# A minibinder for a TIGR01244 family phosphatase

The target is a TIGR01244 family phosphatase from Gammaproteobacteria.

Target sequence: MDIRKLDDTLSVSPQVTPADVEQIAKAGFRTLISNRPEGEGADQPATDELADAARKHGLDWVYMPVAPGNITDADIANFRQFLESAAGPALAFCRTGTRCTKLWAFSNAQRGDIDALLRTAGAAGYDLTDQRERMVGLANTR

Starting binder: SEELRRIIEELPRKLREANEHLKKDLQYLGEALQKALRAAGGDEARVREARRRHELFTGHAFVDFPNEVHPARFAFRMKLEEWRRNQ

Predicted starting complex, target first:
């Protein structure tokens, strides 16, 4: 299990297993979010199995899949709305954590220092420097 | 430095792991397509959806290969920059 903190609200991870869920709950997370569509890979746990494990251990379960290779403005808006309403710390996962981290960075681009967002993502192991132009565009959107 | 050496030595392992994951995913997606085509029973809409999904996820598996390997390369670059600053 490889949890990477981005801020007080969100941490990200590569794919988690049902066996990881107890440790996730004990670490103090309130919500487990999947950004990974069902049926994406051979070793991907079933979404229902993860949802059942999350509920068993008192975590809220959120299924917010993001289409591979295409994070849309709607995806960003949905994720931002979740972050704004979150009751406590959340853990988001996809296959590598990259999509989750992009969603976080894009969701914060309007309010945040883009260089600081890129540095935070980099410290967590996610090089998002190729996303700067999109983040600038998001920061300029009204 | 010893830390840079460890990162360089780890990169071939990460590449092998990413290659094995890609192979497994492509085989899995091919088998999932065949199962969906059999279940469709000639229903053209179900066949089109199964093929569309297959194209989407196989395309992503190739695109996602660098994302699996890139964190190791990024860690290496950050450590190299740290080393240069300390010279």
């Amino acid at each position: 299990m490889d949890i990477r903190k981005l801020d007080d609200t969100l941490s990200v991870s590569p794919q988690v297993t049902p066996a990881d869920v107890e440790q996730i709950a004990k670490a103090g997370f309130r919500t487990l979010i999947s950004n990974r569509p069902e049926g994406e890979g051979a070793d991907q746990p079933a979404t229902d199995e993860l949802a059942d494990a999350a509920r068993k251990h008192g975590l809220d379960w959120v299924y917010m899949p993001v289409a591979p290779g295409n994070i849309t403005d709607a995806d960003i808006a949905n994720f931002r709305q979740f972050l704004e309403s979150a009751a406590g710390p959340a853990l988001a996962f996809c296959r590598t954590g990259t999509r989750c981290t992009k969603l976080w960075a894009f969701s914060n681009a309007q309010r945040g220092d883009i260089d600081a967002l890129l540095r935070t993502a980099g410290a967590a192991g996610y090089d998002l420097t190729d996303q700067r132009e999109r983040m600038v565009g998001l920061a300029n959107t009204r | 430095s010893e830390e840079l050496r460890r990162i360089i030595e780890e990169l071939p392992r990460k590449l092998r792991e990413a290659n094995e994951h890609l192979k497994k995913d492509l085989q899995y997606l091919g088998e999932a397509l065949q199962k969906a085509l059999r279940a469709a029973g000639g229903d053209e809409a179900r066949v089109r959806e199964a093929r569309r999904r297959h194209e989407l996820f196989t395309g992503h598996a190739f695109v996602d290969f660098p994302n699996e390997v890139h964190p190791a390369r990024f860690a290496f670059r950050m450590k190299l920059e740290e080393w240069r600053r300390n010279q």

All structures and binding outcomes here are computed predictions, with no affinity measurements behind them.

## Around the target's Arg95 and Pro68

The first mutant changes aspartate 64 to glutamate in the binder's second helix, where Asp64 lies against the target's Arg95 and forms a salt bridge with it. Predicted affinity decreases relative to the starting design, which stays the baseline. The mutant cannot be placed reliably on the target. Since the charge is unchanged, the extra methylene is the likely problem.

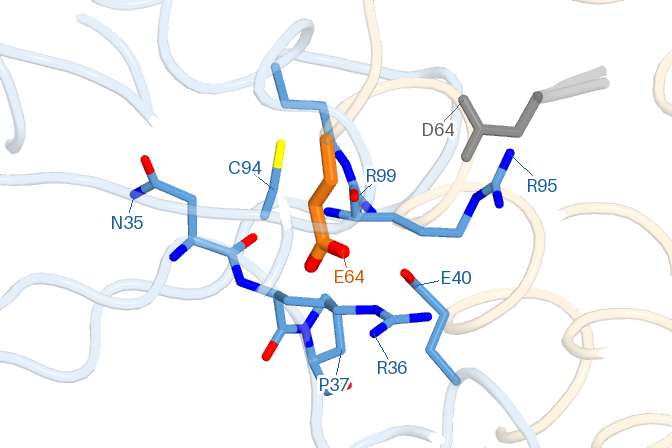
Aspartate 64 to glutamate, overlaid on the baseline pose near Glu40, Arg95 and Arg99, with the old side chain gray, the new one orange and target residues blue. Throughout, dashed lines are the polar contacts of just the one model drawn; the text counts only contacts that most of the models share.

Changing aspartate 64 to asparagine puts an amide in place of that same salt-bridging carboxylate. Predicted binding is weaker, again without a dependable pose. Asparagine has the size of aspartate but no charge, which suggests that the position needs both.

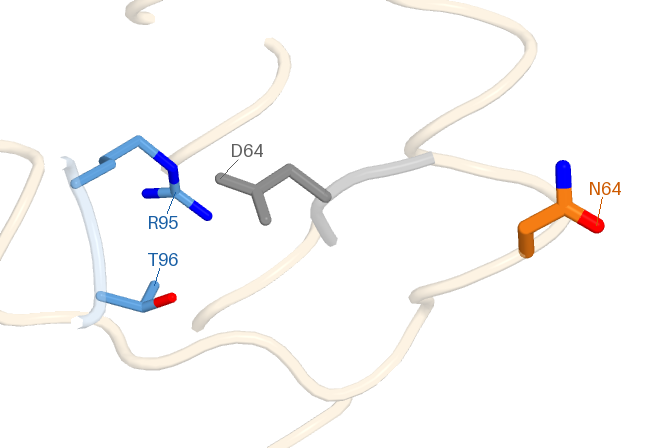
Aspartate 64 to asparagine, overlaid on the baseline pose beside the target's Arg95 and Thr96.

Next comes leucine 56 to lysine, at a second-helix position that rests on the target's Pro68. The modelled interaction gets weaker, and the binder's placement becomes uncertain. A charged, flexible chain is probably a poorer partner for the nonpolar proline ring.

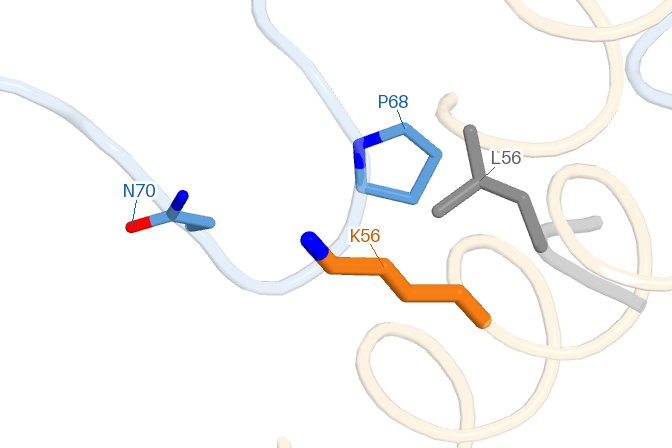
Leucine 56 to lysine, overlaid on the baseline pose by the target's Pro68 and Asn70.

## The two binder helices

In the first helix, tyrosine 28 to leucine replaces a ring lying across the target's Gly41 and Ala42. This mutant is expected to be a weaker binder, and no convincing complex emerges. Such small residues leave the loop backbone exposed, and a flat ring may cover it better than a branched chain.

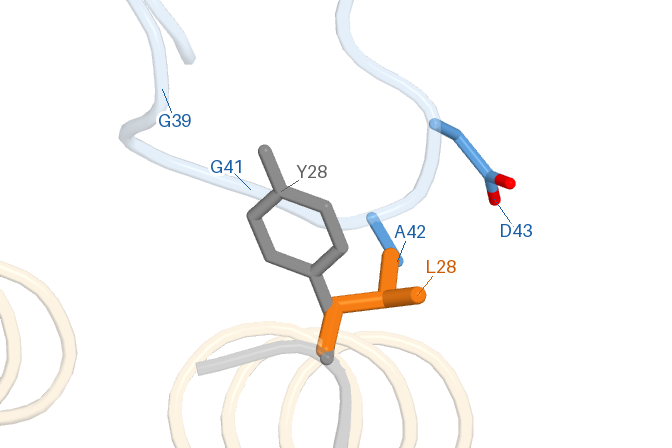
Tyrosine 28 to leucine, overlaid on the baseline pose at the target's Gly41, Ala42 and Asp43.

Arginine 46 to lysine alters a second-helix residue that has no consistent contact with the target. Predicted affinity increases sharply, and the mutant becomes the baseline. Lys46 makes no lasting contact either, while the binder's Arg77 loses its salt bridge with the target's Asp127. The contacts do not explain the gain.

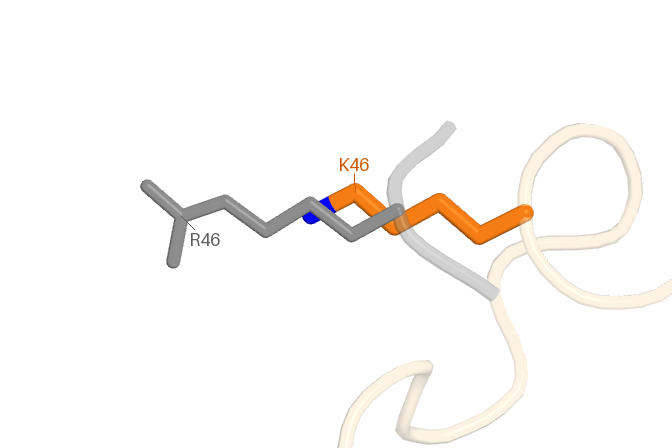
Arginine 46 to lysine, with no target residue near enough to be drawn.

Further along that helix, proline 71 to glutamine changes a residue that sits against the target's Arg4 and Gly125. Predicted binding is much stronger, so the baseline now carries both Lys46 and Gln71. The glutamine hydrogen-bonds to Arg4 and the Gly125 backbone, and leans on Tyr126. Its amide can both donate and accept hydrogen bonds, which probably suits this polar spot, and removing proline may also relax the helix.

The rest of the interface adjusts too. The binder's Asp25 and Phe57 pick up packing against the target's Gly41 and Pro37 respectively, and its His60 trades a hydrogen bond with Arg99 for one with Glu40. Leu56 and Phe57 both leave the target's Pro68.

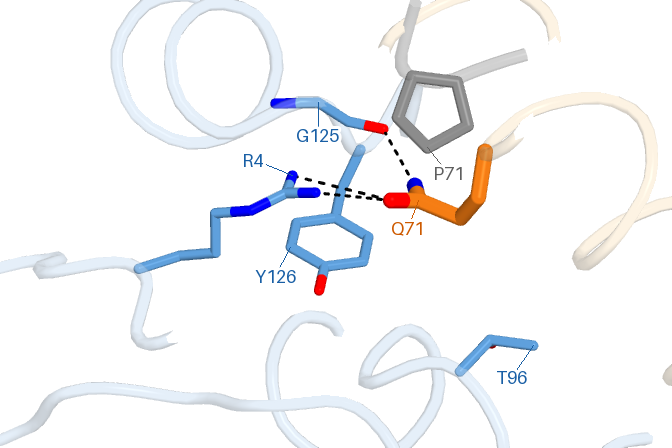
Proline 71 to glutamine, with the target's Arg4, Gly125 and Tyr126.

## The target's Glu38 to Ala42 loop and Gly125

Tyrosine 28 to asparagine revisits the binder ring covering the target's Gly41 and Ala42. Predicted affinity is far lower than for the new baseline, and the pose is unreliable. Neither leucine nor this small amide substitutes for tyrosine, consistent with a need for a broad aromatic face.

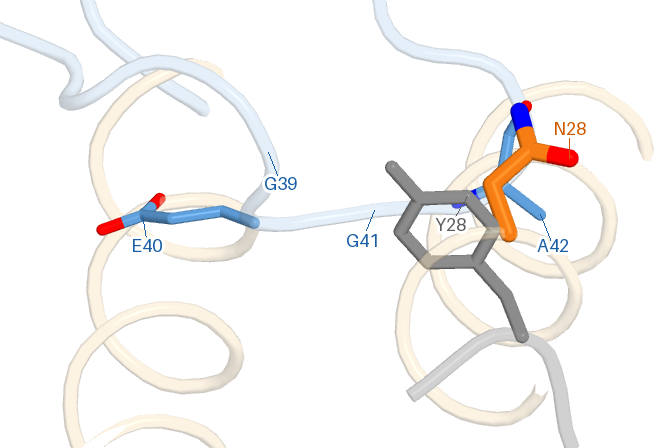
Tyrosine 28 to asparagine, overlaid on the baseline pose along the target's Gly39 to Ala42.

With arginine 53 to tyrosine, the mutated residue is one that hydrogen-bonds to the backbone of the target's Glu38. Predicted affinity is essentially unchanged, and the baseline keeps arginine. Tyr53 finds no regular partner on the target, so the original bond seems to contribute little.

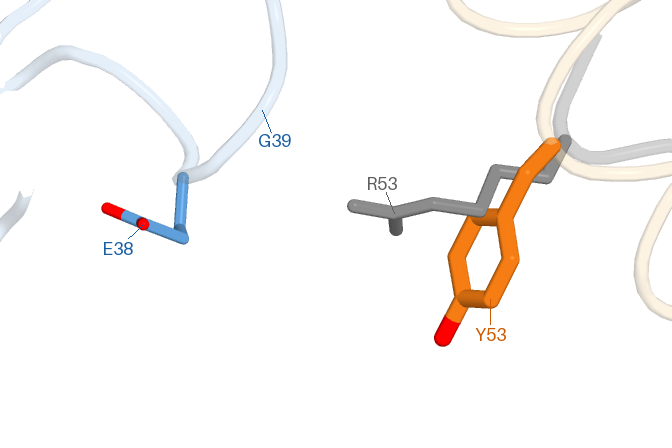
Arginine 53 to tyrosine, next to the target's Glu38 and Gly39.

Phenylalanine 74 to threonine acts where the binder's ring covers the target's Ala124 and Gly125. The modelled interaction gets weaker. Thr74 touches only Gly125, probably being too small to span the patch. The binder's His70 gains contact with Asp127, but its Asp25, Arg53 and Asn67 lose contacts with the target's Gly41, Glu38 and Thr96 respectively.

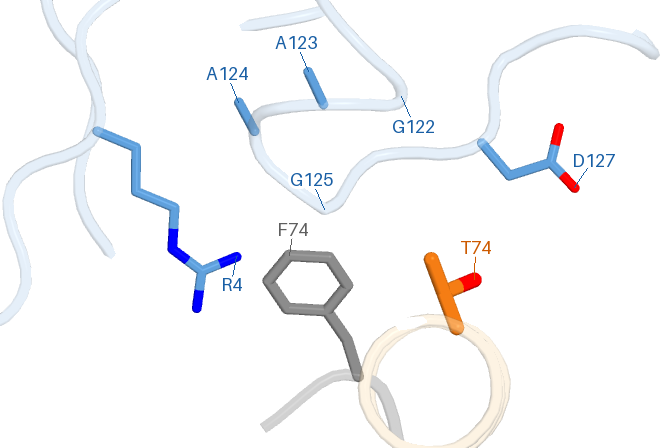
Phenylalanine 74 to threonine, by the target's Ala124, Gly125 and Asp127.

Back in the first helix, leucine 29 to arginine replaces a side chain that only grazes the target's Gly39 and Glu40. The mutant is expected to be a much weaker binder and has no well-defined pose. Although the nearby glutamate offers an opposite charge, there may be too little room for arginine.

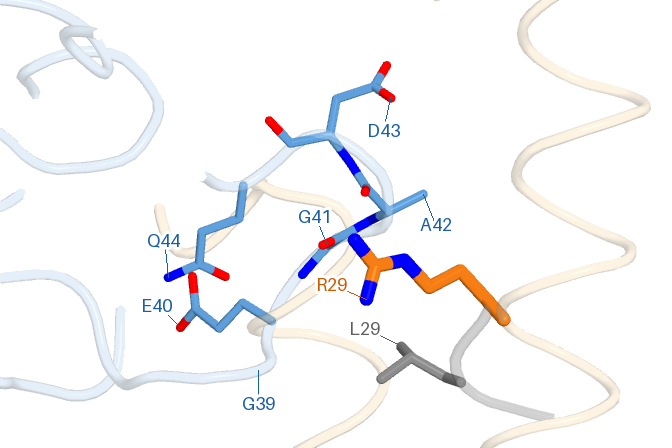
Leucine 29 to arginine, overlaid on the baseline pose beside the target's Gly39, Glu40 and Asp43.

Phenylalanine 57 to histidine changes the binder ring that rests on the target's Pro37, Gly39 and Glu40. Predicted binding stays about the same, and the baseline is retained. His57 gives up Pro37 but keeps the other packing and hydrogen-bonds to the Gly39 backbone, plausibly an even trade. Elsewhere, the binder's Asn67 and His70 exchange contacts with Thr96 and Gly125 for hydrogen bonds to the target's Thr98 and Asp127.

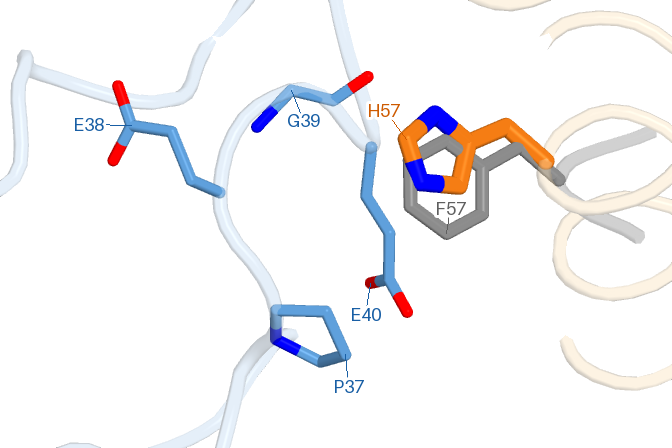
Phenylalanine 57 to histidine, against the target's Pro37, Gly39 and Glu40.

## Around the target's Glu40

Aspartate 64 to glutamate now returns in a different setting. In this baseline, Asp64 lies against the target's Arg95 and forms a salt bridge with Arg99, close to the like charge of Glu40. Predicted affinity decreases steeply. Glu64 rests on Pro68 instead of engaging the arginines, and the binder's His70 and Gln71 lose their hydrogen bonds to the target's Gly125 backbone. As before, the longer acid seems not to fit where aspartate does.

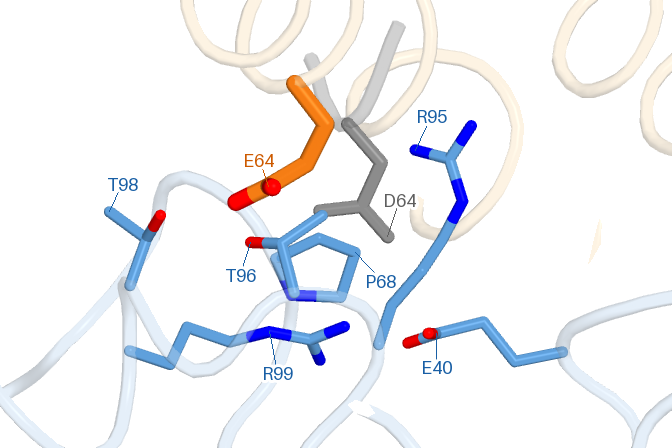
Aspartate 64 to glutamate, among the target's Glu40, Pro68, Arg95 and Arg99.

Aspartate 25 to isoleucine concerns a first-helix residue that touches the target's Gly41 and hydrogen-bonds to the Ala42 backbone. Predicted binding is far weaker, with no trustworthy arrangement of the complex. Isoleucine's side chain cannot accept a hydrogen bond, so the loop probably loses an anchor.

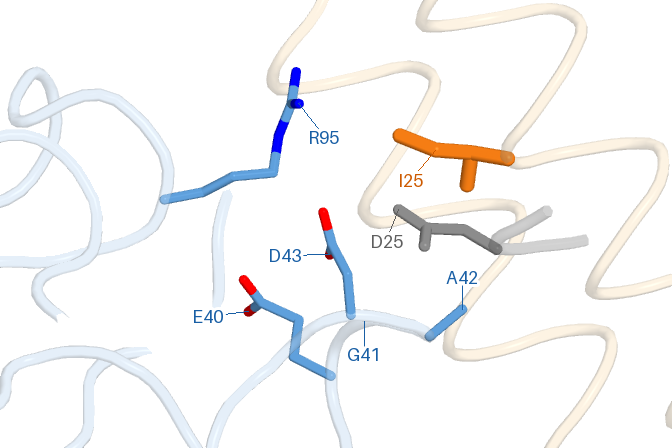
Aspartate 25 to isoleucine, near the target's Gly41, Ala42 and Asp43.

Aspartate 25 to proline replaces the same partner of Gly41 and Ala42. Predicted affinity is much lower, and the binder's position is again unresolved. Like isoleucine, proline offers no side-chain acceptor, and it may also distort the helix.

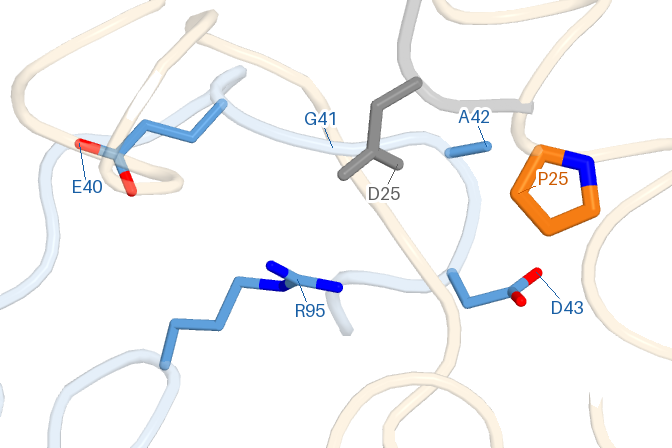
Aspartate 25 to proline, overlaid on the baseline pose near the target's Gly41 and Ala42.

In the second helix, histidine 60 to tyrosine changes a ring that hydrogen-bonds to the target's Glu40 and nestles against Glu40, Ala67 and Pro68. The modelled interaction gets much weaker. Tyr60 keeps the packing but not the hydrogen bond. The binder's Asp64 gains a salt bridge with Arg95, while its Val63 leaves Gly69 and its His70 and Gln71 lose their bonds to the target's Gly125. The larger ring may nudge the helix out of its best position.

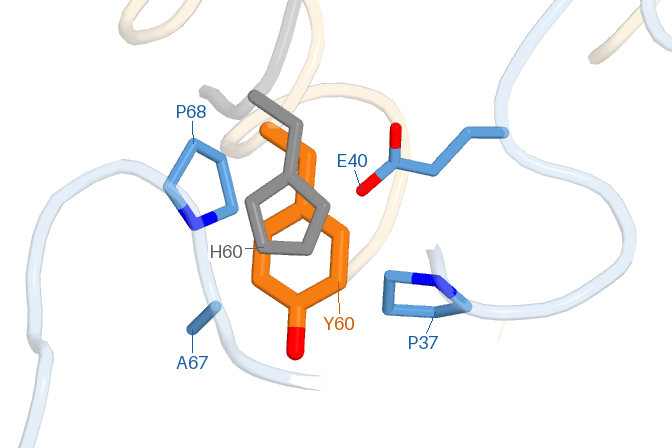
Histidine 60 to tyrosine, between the target's Glu40, Ala67 and Pro68.

## From the target's Arg4 to Thr98

Glutamine 71 to aspartate replaces the binder amide that hydrogen-bonds to the target's Arg4 and Gly125 and leans on Tyr126. Predicted affinity is lower. Asp71 hydrogen-bonds to Thr98 instead, forming no salt bridge with Arg4, and the binder's Asn67 loses its hold on Thr96 and Thr98. Glutamine's reach and its ability to donate a hydrogen bond seem to matter more than an opposite charge.

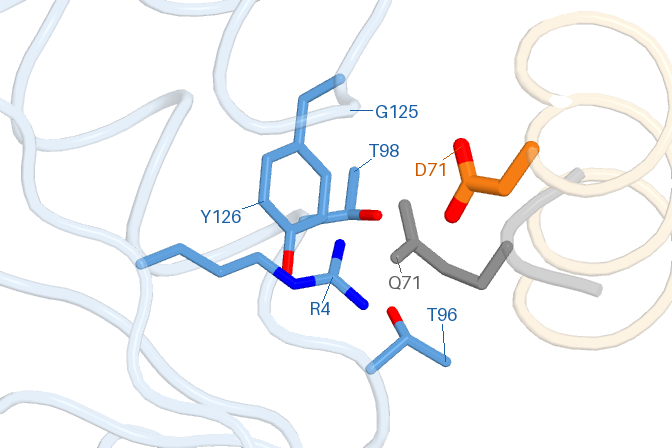
Glutamine 71 to aspartate, with the target's Arg4, Thr98, Gly125 and Tyr126.

One helical turn earlier, asparagine 67 to threonine alters the residue seated on the target's Thr96 and Thr98. This mutant is expected to be a far weaker binder. The pose shifts, bringing Thr67 against Gly125. The binder's Asp64 gains hydrogen bonds to the target's Arg95 and Thr96, but its His60 comes away from Glu40. A beta-branched side chain may sit poorly against the threonines, although the shift makes the cause hard to isolate.

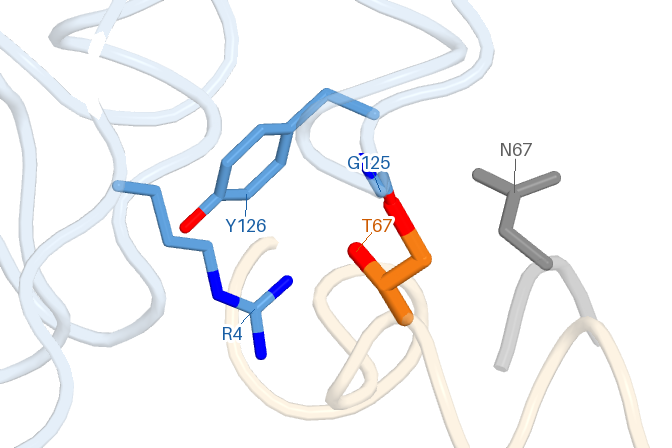
Asparagine 67 to threonine, with the old binder overlaid on the new pose near the target's Arg4, Gly125 and Tyr126.

## Beside the target's Gly39 and Gly125

Leucine 29 to phenylalanine returns to the binder position that just brushes the target's Gly39 and Glu40. Predicted affinity falls a long way. Phe29 does pack against Glu40, but the binder's His60, Val63 and Asn67 lose contact with the target's Ala67, Gly69 and Thr96 respectively. Together with the arginine mutant, this suggests that extra bulk here props the interface open.

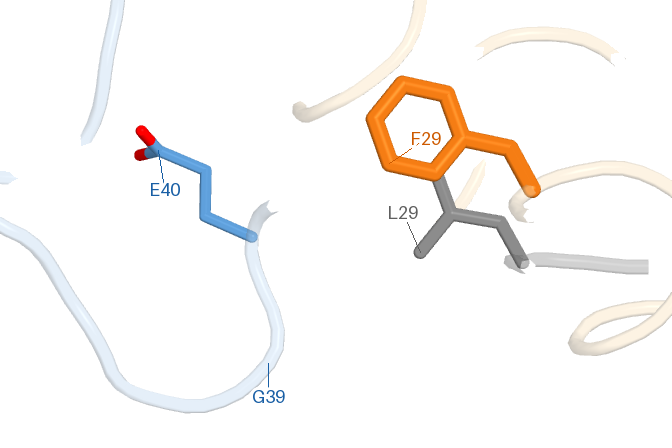
Leucine 29 to phenylalanine, beside the target's Gly39 and Glu40.

Phenylalanine 74 to leucine again replaces the ring over the target's Ala124 and Gly125. Predicted binding is weaker. Like threonine, Leu74 reaches only Gly125, and the binder's Asn67 and His70 lose their links to the target's Thr96 and Gly125. Hydrophobicity alone apparently cannot replace the ring's breadth.

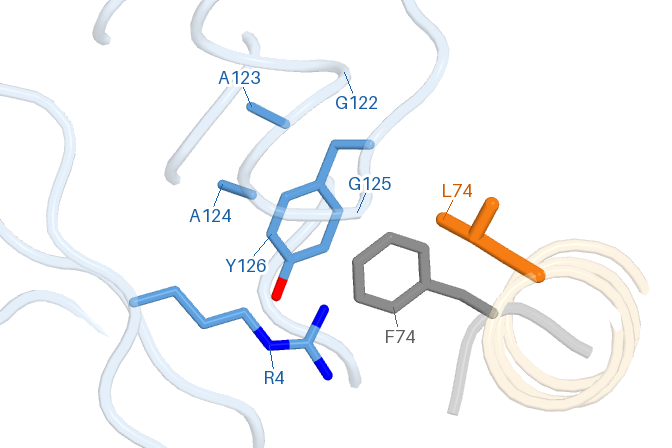
Phenylalanine 74 to leucine, near the target's Ala124, Gly125 and Tyr126.

## The whole interface

The best design carries arginine 46 to lysine and proline 71 to glutamine. It is expected to be a much stronger binder than the starting design, and its interface is modelled with confidence.

Final binder: SEELRRIIEELPRKLREANEHLKKDLQYLGEALQKALRAAGGDEAKVREARRRHELFTGHAFVDFPNEVHQARFAFRMKLEEWRRNQ

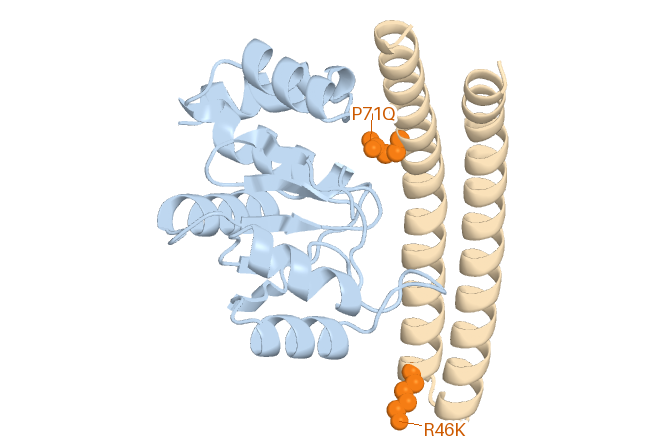
The final complex, with the target pale blue, the binder pale orange and the side chains that differ from the start shown as orange spheres.

The predictions favor a binder that covers the target's exposed, glycine-containing loops with flat rings and anchors them with well-placed polar groups. On the first helix, that means Tyr28 over the target's Gly41 and Ala42, Asp25 bonding to the Ala42 backbone, and a side chain no bulkier than leucine at 29. On the second, it means His60 bonding to the target's Glu40, a short acid at 64 by Arg95 and Arg99, and Asn67 on Thr96 and Thr98. Gln71 then links the target's Arg4 and Gly125, while Phe74 spans Ala124 and Gly125.

The binder's Lys24, Val63, Glu68 and His70 also meet the target but are untested. Position 57 accepts phenylalanine or histidine, the bond from Arg53 appears dispensable, and Lys46 is favored for reasons the contacts leave open. The predictions argue against smaller, nonaromatic residues at 28 and 74, nonpolar ones at 25, lysine at 56, tyrosine at 60, threonine at 67, and proline or aspartate at 71, as well as lengthening or neutralizing Asp64.